The target is a thioesterase domain-containing protein from Cytophagia.

Target sequence: MNKTEHYDFLVKLFHSAPINKTIFVGSDMSLSDGEAKYELTVKEEFFHGGEAMHGAIYFKLLDDAAYFACATEVDDYFLVTKSYQIEFVRPVMGGKLTAKGKLLKADENGFLASSEILNEEGKVVGKGEGIFVKSRKPMPKLKD

Starting nanobody binder, numbered sequentially rather than by an antibody scheme: EVQLVESGGGLVQAGGSLRLSCVASGITFSKIFTAWYRQPPGNERDWVATILDDGTFYADSVKGRFTVSRDNAKNTLYLQMNSLEPEDTATYYCWDYKHDIWGQGTLVTVSS

This is the structural model for those sequences.
């Protein structure tokens, strides 16, 4: 019950983003303490010329999952991605993907989070870690 | 020129109502995320209300009393303030996330 309105805001913010209403329509985001789950069904439009999912799509899922995992623990300023180190583990040619983000560490210098993408078989297809920092843009104070 | 202009402030007795407006010029308000803030005399700015494409959110101190809305055709953000209390006395600002700009503010004074 605590943080319910904060998570509701973050999920609605996610769905309000133009990229999630268009290119990534059908995206589903769910949140818990320091964690995020981002589900998306692969579309043909995601493919590069080798007929597999483009690396940019891996990053989109990994970055958003890590970002929103951090955002569950923030109540003052919006976060921005400072950096993300990505490992491409397996090609993807279809199916439903689940990206899981987890906040690892937070201090005055920023937020470290990991994320990984699982295919329908539960195998990791991509993973990495990102650093997220507070911007100057204020968030609604819905935590607590 | 790009600016936000708030209006509708004034002096009102406790229990009264006011409707604030914020008109954007030189830009179109984000359809996604805009907000109202207030700054009580001698204090920092406090968040009041946020409107997203598919939801509204309110600070606990104003829930049930204030309603945020917008009219995209008029490029205007509104704040309907009912059951005003002396603690609502502040300069009210609108803010647009996309452009990260603030208005000049409109003063609301609620007398007891």
């Amino acid at each position: 019950m605590n943080k319910t309105e904060h998570y509701d805001f973050l999920v609605k913010l996610f769905h309000s983003a133009p990229i999630n209403k268009t290119i990534f329509v059908g995206s589903d985001m769910s949140l818990s303490d320091g964690e995020a789950k981002y589900e998306l069904t692969v579309k043909e439009e995601f493919f590069h010329g080798g007929e597999a999912m483009h690396g940019a799509i891996y990053f989109k899922l990994l970055d958003d999952a890590a970002y929103f995992a951090c955002a569950t623990e923030v109540d003052d300023y919006f976060l921005v991605t400072k950096s993300y180190q990505i490992e491409f583990v397996r090609p993807v040619m279809g199916g439903k993907l689940t990206a899981k983000g987890k906040l690892l560490k937070a201090d005055e210098n920023g937020f470290l989070a990991s994320s990984e993408i699982l295919n329908e078989e539960g195998k990791v297809v991509g993973k990495g870690e990102g650093i997220f920092v507070k911007s100057r843009k204020p968030m609604p104070k819905l935590k607590d | 020129e790009v600016q936000l202009v708030e209006s509708g402030g004034g002096l009102v007795q406790a229990g009264g109502s006011l409707r604030l407006s914020c008109v954007a010029s030189g830009i179109t308000f984000s359809k996604i995320f805009t907000a109202w803030y207030r700054q009580p005399p001698g204090n920092e700015r406090d968040w009041v209300a946020t409107i997203l494409d598919d939801g509204t959110f309110y600070a606990d101190s104003v829930k049930g009393r204030f309603t945020v809305s917008r009219d995209n055709a008029k490029n205007t953000l509104y704040l309907q303030m009912n059951s005003l209390e002396p603690e609502d006395t502040a300069t009210y600002y609108c803010w647009d996330y996309k452009h990260d700009i603030w208005g000049q503010g409109t003063l609301v004074t609620v007398s007891s």

All structures and binding outcomes here are computed, and none comes from a measurement.

## Candidate 1

The binder edits are phenylalanine 33 to valine, aspartate 53 to glutamine, aspartate 54 to threonine and tryptophan 95 to glutamate. The old residues touch, respectively, target Phe9, Phe78 and Pro140; Lys21; Lys12 and Ser16; and Lys137 and Pro138. The candidate scores far below the starting design, which remains the reference, meaning the best so far. No reliable pose emerges. Losing aromatic packing and a salt bridge could both contribute.

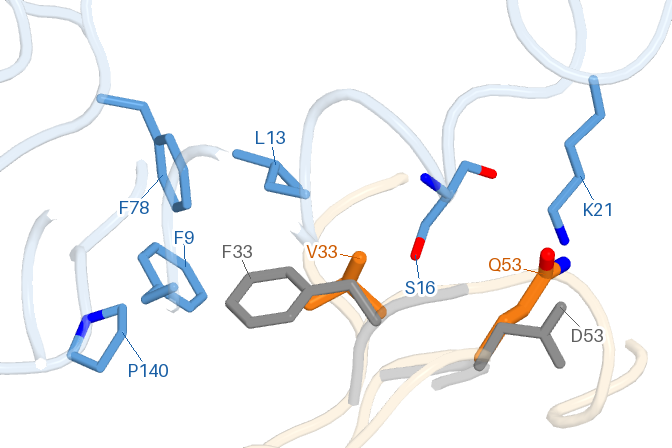
Phenylalanine 33 to valine and aspartate 53 to glutamine, overlaid on the reference pose, with old side chains gray, new ones orange and target residues, including Phe9 and Lys21, blue. The close-ups each come from a single predicted structure, whose polar contacts are dashed; the text follows the consensus of the predictions, so the two can differ.

## Candidate 2

This candidate changes phenylalanine 33 to leucine, leucine 52 to alanine, aspartate 53 to tyrosine and aspartate 100 to glutamine. Binder Phe33 and Leu52 share target Phe9, Asp53 pairs with target Lys21, and Asp100 rests against target Lys137. Computed binding goes down sharply. The binder cannot be placed reliably, perhaps because it loses both hydrophobic bulk and a charge pair.

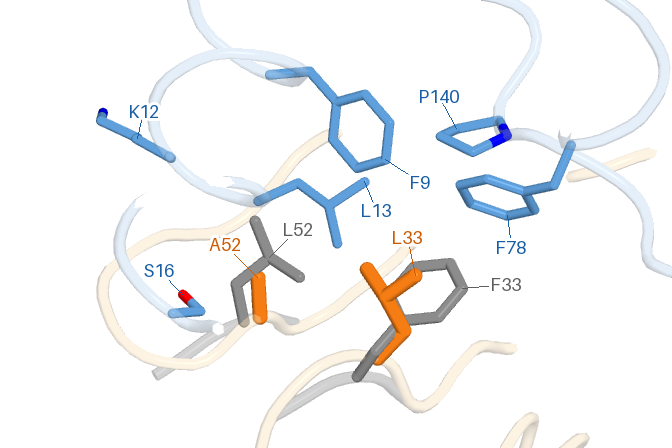
Phenylalanine 33 to leucine and leucine 52 to alanine, overlaid on the reference pose near target Phe9 and Leu13.

## Candidate 3

The edits are isoleucine 32 to threonine, leucine 52 to tyrosine and tyrosine 97 to tryptophan. In order, the originals contact target Ser16 and Pro18; Phe9, Lys12 and Leu13; and Phe78 and Lys137. The modelled interaction gets much weaker, with no dependable pose. The larger rings may crowd the interface, though no single edit can be blamed.

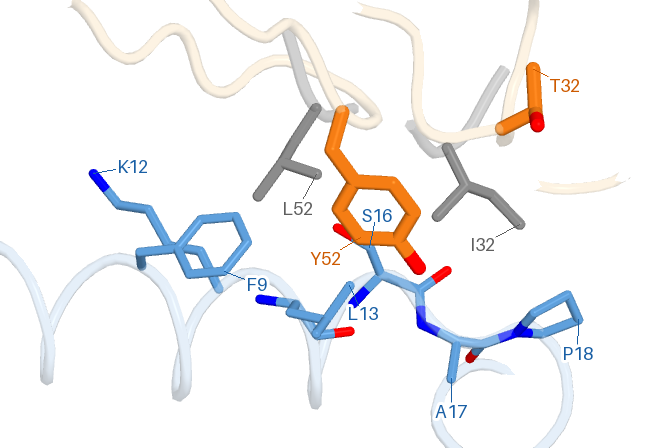
Leucine 52 to tyrosine and isoleucine 32 to threonine, overlaid on the reference pose near target Leu13 and Pro18.

## Candidate 4

Phenylalanine 33 to leucine comes with aspartate 53 to glutamate and tyrosine 97 to phenylalanine. The old side chains meet target Phe9, Phe78 and Pro140; Lys21; and Phe78 and Lys137. The candidate is predicted to bind more tightly and becomes the reference.

Binder Leu33 keeps target Phe9 and Phe78 but leaves Pro140. Binder Glu53 preserves the salt bridge, and Phe97 retains both the packing and the backbone hydrogen bond to target Lys137. Elsewhere, binder Trp47 gains target Met1, while Ile32 and Asp54 lose some packing. These conservative edits keep the interface chemistry, but the contacts do not explain the gain.

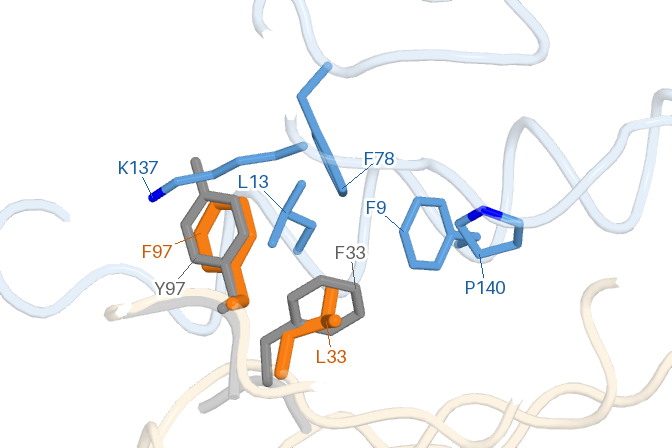
Phenylalanine 33 to leucine and tyrosine 97 to phenylalanine beside target Phe9, Phe78 and Lys137.

## Candidate 5

Phenylalanine 97 to glycine edits a residue lying against target Phe78 and Lys137. The result scores far below the reference. Binder Gly97 keeps the backbone hydrogen bond but none of the packing, suggesting that the ring matters. Glycine may also loosen the CDR3 loop.

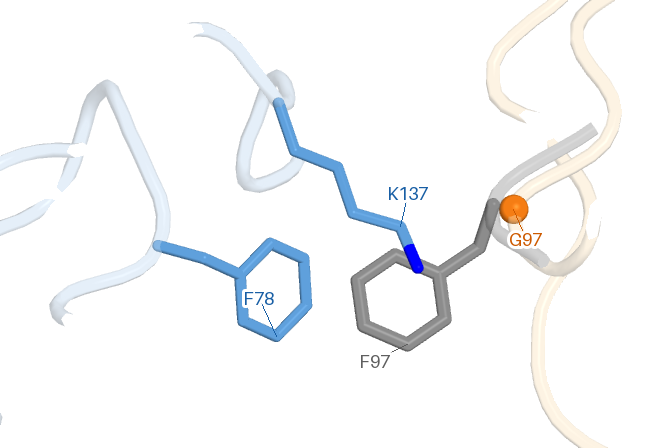
Phenylalanine 97 to glycine beside target Phe78 and Lys137.

## Candidate 6

Phenylalanine 57 to tryptophan alters a CDR2 residue touching target Met1, Asp8, Phe9 and Lys12. Computed binding goes up, and the edit is carried forward. Binder Trp57 contacts target Phe9, Lys12 and Leu142. Binder Asp54 gains a salt bridge to target Lys12, and binder Asp60 no longer sits near the like-charged target Glu5, although Leu33 loses target Phe78. A broader ring spanning helix and loop, plus better charge pairing, may explain the gain.

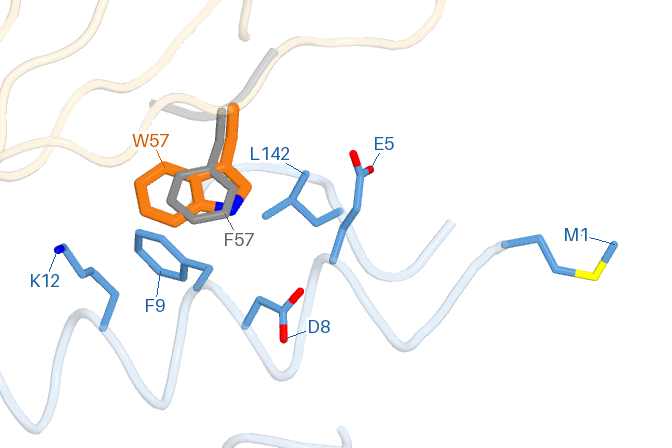
Phenylalanine 57 to tryptophan among target Phe9, Lys12 and Leu142.

## Candidate 7

Glycine 55 to serine changes a residue that only grazes target Lys12. Computed binding is essentially unchanged, so the reference stays. Binder Ser55 now rests against that lysine, but binder Asp54 loses its salt bridge to it, and the effects may cancel.

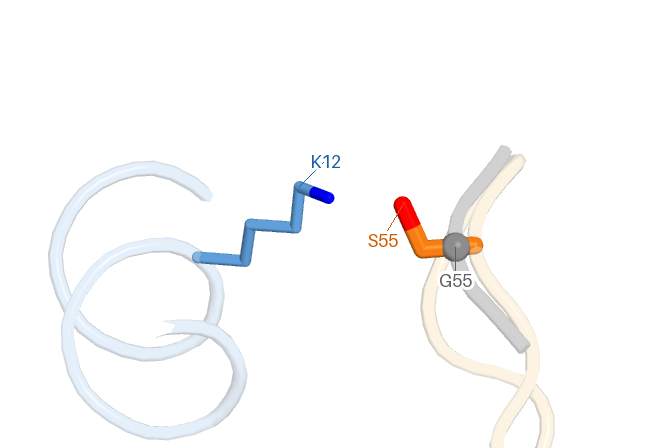
Glycine 55 to serine beside target Lys12.

## Candidate 8

The edits are leucine 52 to tyrosine, glutamate 53 to asparagine, tyrosine 58 to threonine and phenylalanine 97 to proline. The originals touch target Lys12 and Leu13; Lys12, Ser16 and Lys21; Leu142, marginally; and Phe78 and Lys137. Together the edits are predicted to impair binding severely, leaving no trustworthy pose. Crowding, lost salt bridges and proline's restricted backbone are all plausible causes.

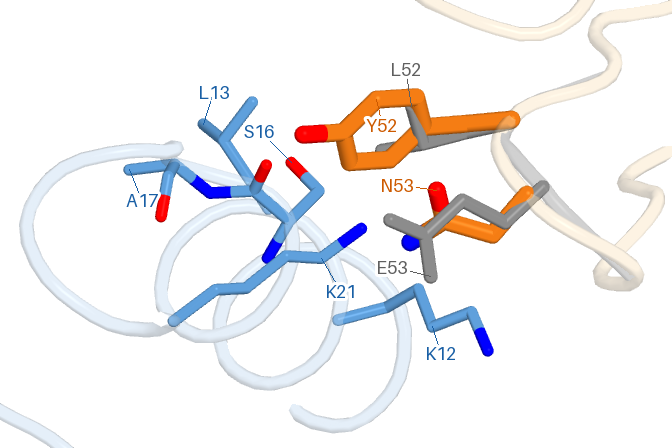
Leucine 52 to tyrosine and glutamate 53 to asparagine, overlaid on the reference pose near target Lys12, Leu13 and Lys21.

## Candidate 9

Leucine 33 to histidine replaces a CDR1 contact with target Phe9. The candidate is predicted to bind far more weakly, and its placement is uncertain. A polar ring probably suits this hydrophobic patch less well than leucine or phenylalanine does.

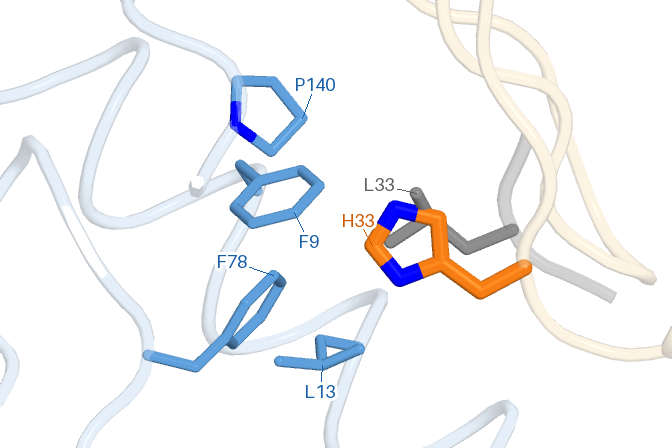
Leucine 33 to histidine near target Phe9, Leu13 and Phe78.

## Candidate 10

This candidate combines threonine 34 to asparagine, aspartate 54 to glycine, glycine 55 to serine and tryptophan 57 to tyrosine. Binder Thr34 has no consistent contact. Binder Asp54 pairs with target Lys12, Gly55 brushes it, and Trp57 touches it along with target Phe9 and Leu142. The modelled interaction gets stronger, and all four edits enter the reference.

Binder Ser55 hydrogen bonds to target Lys12, while Tyr57 hydrogen bonds to target Asp8 and keeps Phe9 and Leu142. Binder Ile32 gains target Ser16, but Asn34 and Gly54 make no lasting contact. The new hydrogen bonds may outweigh the lost salt bridge, though the credit belongs to the combination.

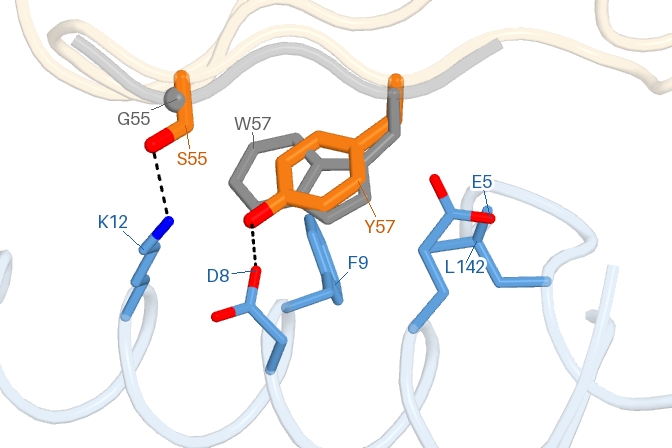
Tryptophan 57 to tyrosine and glycine 55 to serine near target Asp8, Phe9 and Lys12.

## Candidate 11

Tryptophan 95 to arginine edits a CDR3 residue resting on target Lys137 and Pro138. Computed binding goes down steeply, and no convincing pose is found. Arginine likely gives up a broad packing surface while bringing positive charge toward target Arg136 and Lys137.

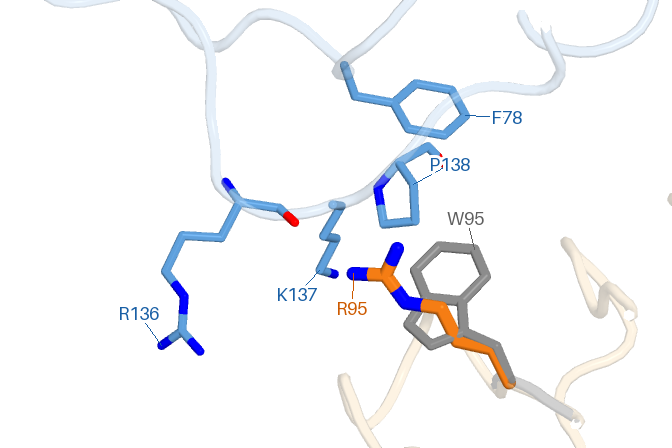
Tryptophan 95 to arginine, overlaid on the reference pose near target Arg136, Lys137 and Pro138.

## Candidate 12

Glutamate 53 to histidine changes the residue that touches target Ser16 and pairs with Lys21. The candidate scores far below the reference. Binder His53 keeps the serine contact, but the salt bridge disappears and the pose shifts. Negative charge here appears to help position the binder.

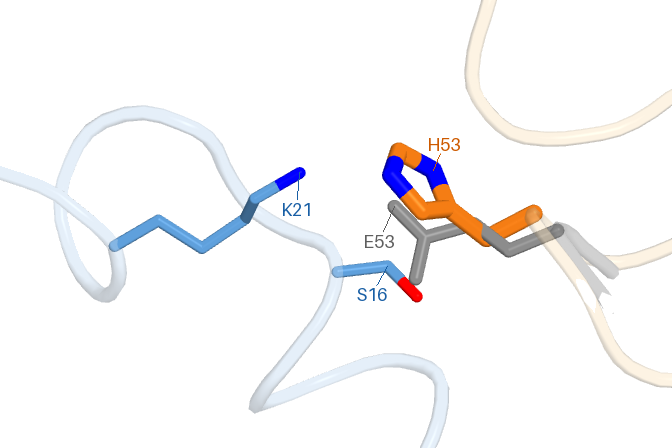
Glutamate 53 to histidine beside target Ser16 and Lys21.

## Candidate 13

The edits are threonine 50 to aspartate, tyrosine 57 to arginine, phenylalanine 97 to tyrosine and aspartate 100 to glycine. The old residues meet target Pro140; Asp8, Phe9 and Leu142; Phe78 and Lys137; and Lys137. The modelled interaction gets much weaker.

Binder Arg57 keeps only target Phe9, Gly100 scarcely reaches target Lys137, and Lys63 loses its salt bridge to target Glu5. Binder Asp50 still meets target Pro140, and Tyr97 adds target Leu13. Placing charges against hydrophobic surfaces may be costly, but the edits are not separated.

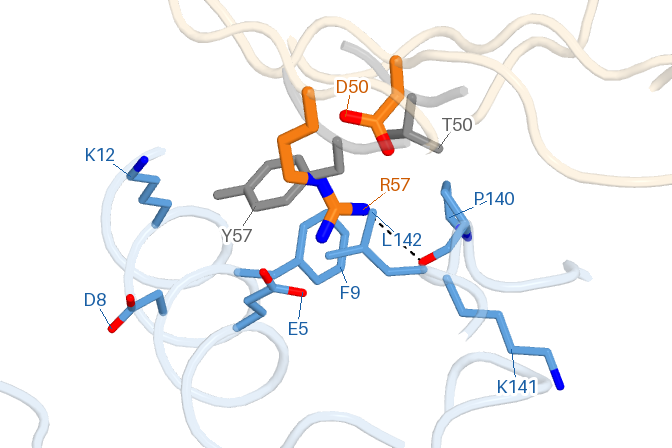
Tyrosine 57 to arginine and threonine 50 to aspartate near target Asp8, Phe9 and Pro140.

## Candidate 14

Isoleucine 32 to tyrosine accompanies leucine 52 to valine, serine 55 to leucine and tyrosine 57 to leucine. The originals contact target Ser16; Phe9, Lys12 and Leu13; Lys12; and Asp8, Phe9 and Leu142. The set is predicted to impair binding greatly.

Binder Tyr32 spreads along the target helix and hydrogen bonds to its backbone at Leu13. However, binder Val52 hardly reaches the helix, and Leu55 and Leu57 lose their predecessors' hydrogen bonds. These losses seem to outweigh the added contacts.

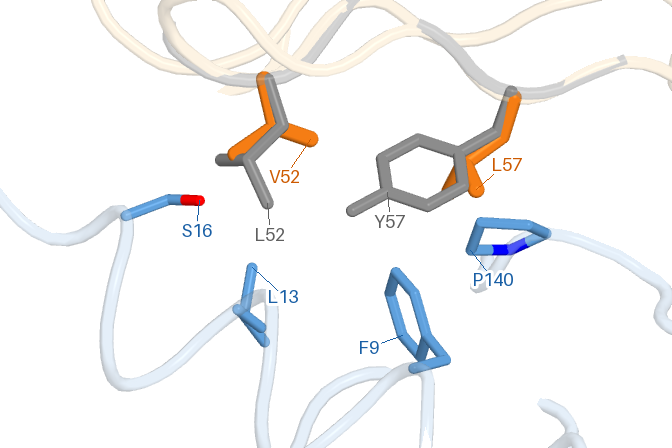
Tyrosine 57 to leucine and leucine 52 to valine near target Phe9 and Leu13, with the old binder overlaid on the new pose.

## Candidate 15

Leucine 52 to phenylalanine alters the side chain against target Phe9, Lys12 and Leu13. The candidate is predicted to bind much more weakly. Binder Phe52 keeps those partners and adds target Ser16, but binder Ile32 and Thr50 lose packing and Tyr57 loses its hydrogen bond. The ring may push neighbouring contacts apart.

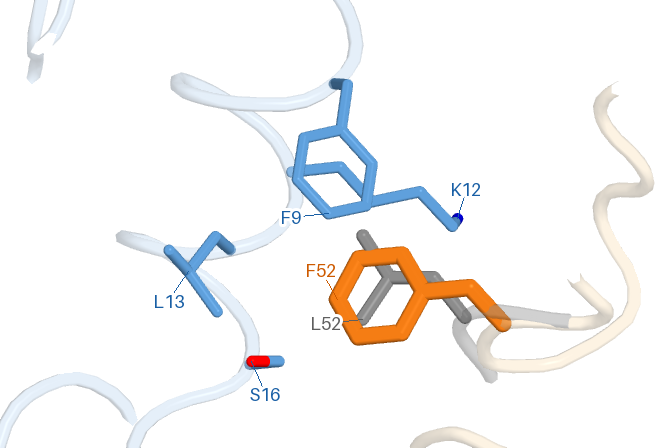
Leucine 52 to phenylalanine among target Phe9, Lys12, Leu13 and Ser16.

## Candidate 16

Leucine 52 to tyrosine replaces the same contact with target Phe9, Lys12 and Leu13. It scores far below the reference and yields no reliable pose. As with phenylalanine, the ring is probably too bulky for this site.

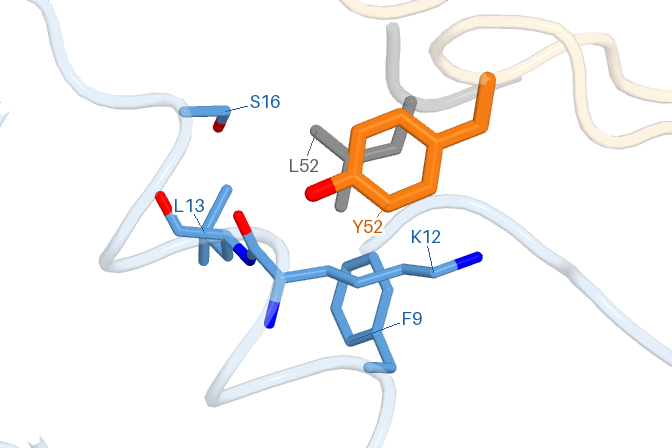
Leucine 52 to tyrosine among target Phe9, Lys12, Leu13 and Ser16.

## Final design

Candidate 10 is the best overall and is predicted to bind far more tightly than the start. It carries Leu33, Asn34, Glu53, Gly54, Ser55, Tyr57 and Phe97, and its interface is modelled with confidence.

Final sequence: EVQLVESGGGLVQAGGSLRLSCVASGITFSKILNAWYRQPPGNERDWVATILEGSTYYADSVKGRFTVSRDNAKNTLYLQMNSLEPEDTATYYCWDFKHDIWGQGTLVTVSS

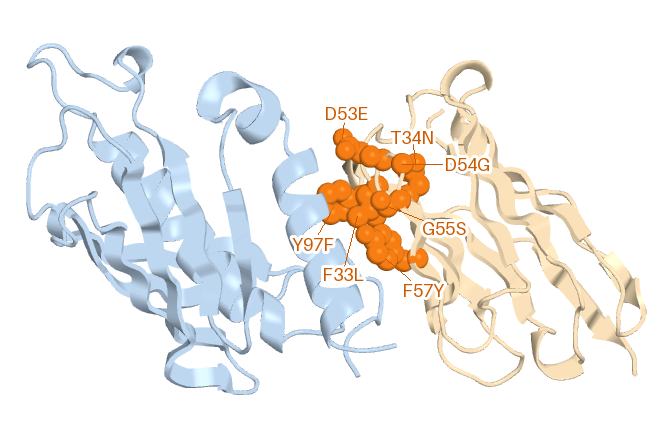
The final complex, with the target pale blue, the binder pale orange and side chains that differ from the start as orange spheres.

## What the predictions favor

Against the target's helical face, the predictions favor a hydrophobic residue at binder position 33, leucine at 52 and an acid at 53 to pair with target Lys21. Binder position 57 suits an aromatic ring between target Phe9 and Leu142. The best combination uses tyrosine there and serine at 55, hydrogen bonding to target Asp8 and Lys12.

Against target loop residues Phe78, Lys137 and Pro138, they favor tryptophan at binder position 95 and phenylalanine or tyrosine at 97. The binder's framework residues Tyr37, Trp47 and Trp102 add packing, and Lys63 pairs with target Glu5, though none is tested by an edit.

The predictions argue against histidine at binder position 33 or 53, aromatic rings at 52, arginine at 95 and glycine at 97. Smaller residues at 52 and nonaromatic ones at 57 also look unfavorable, but that evidence comes only from combined edits.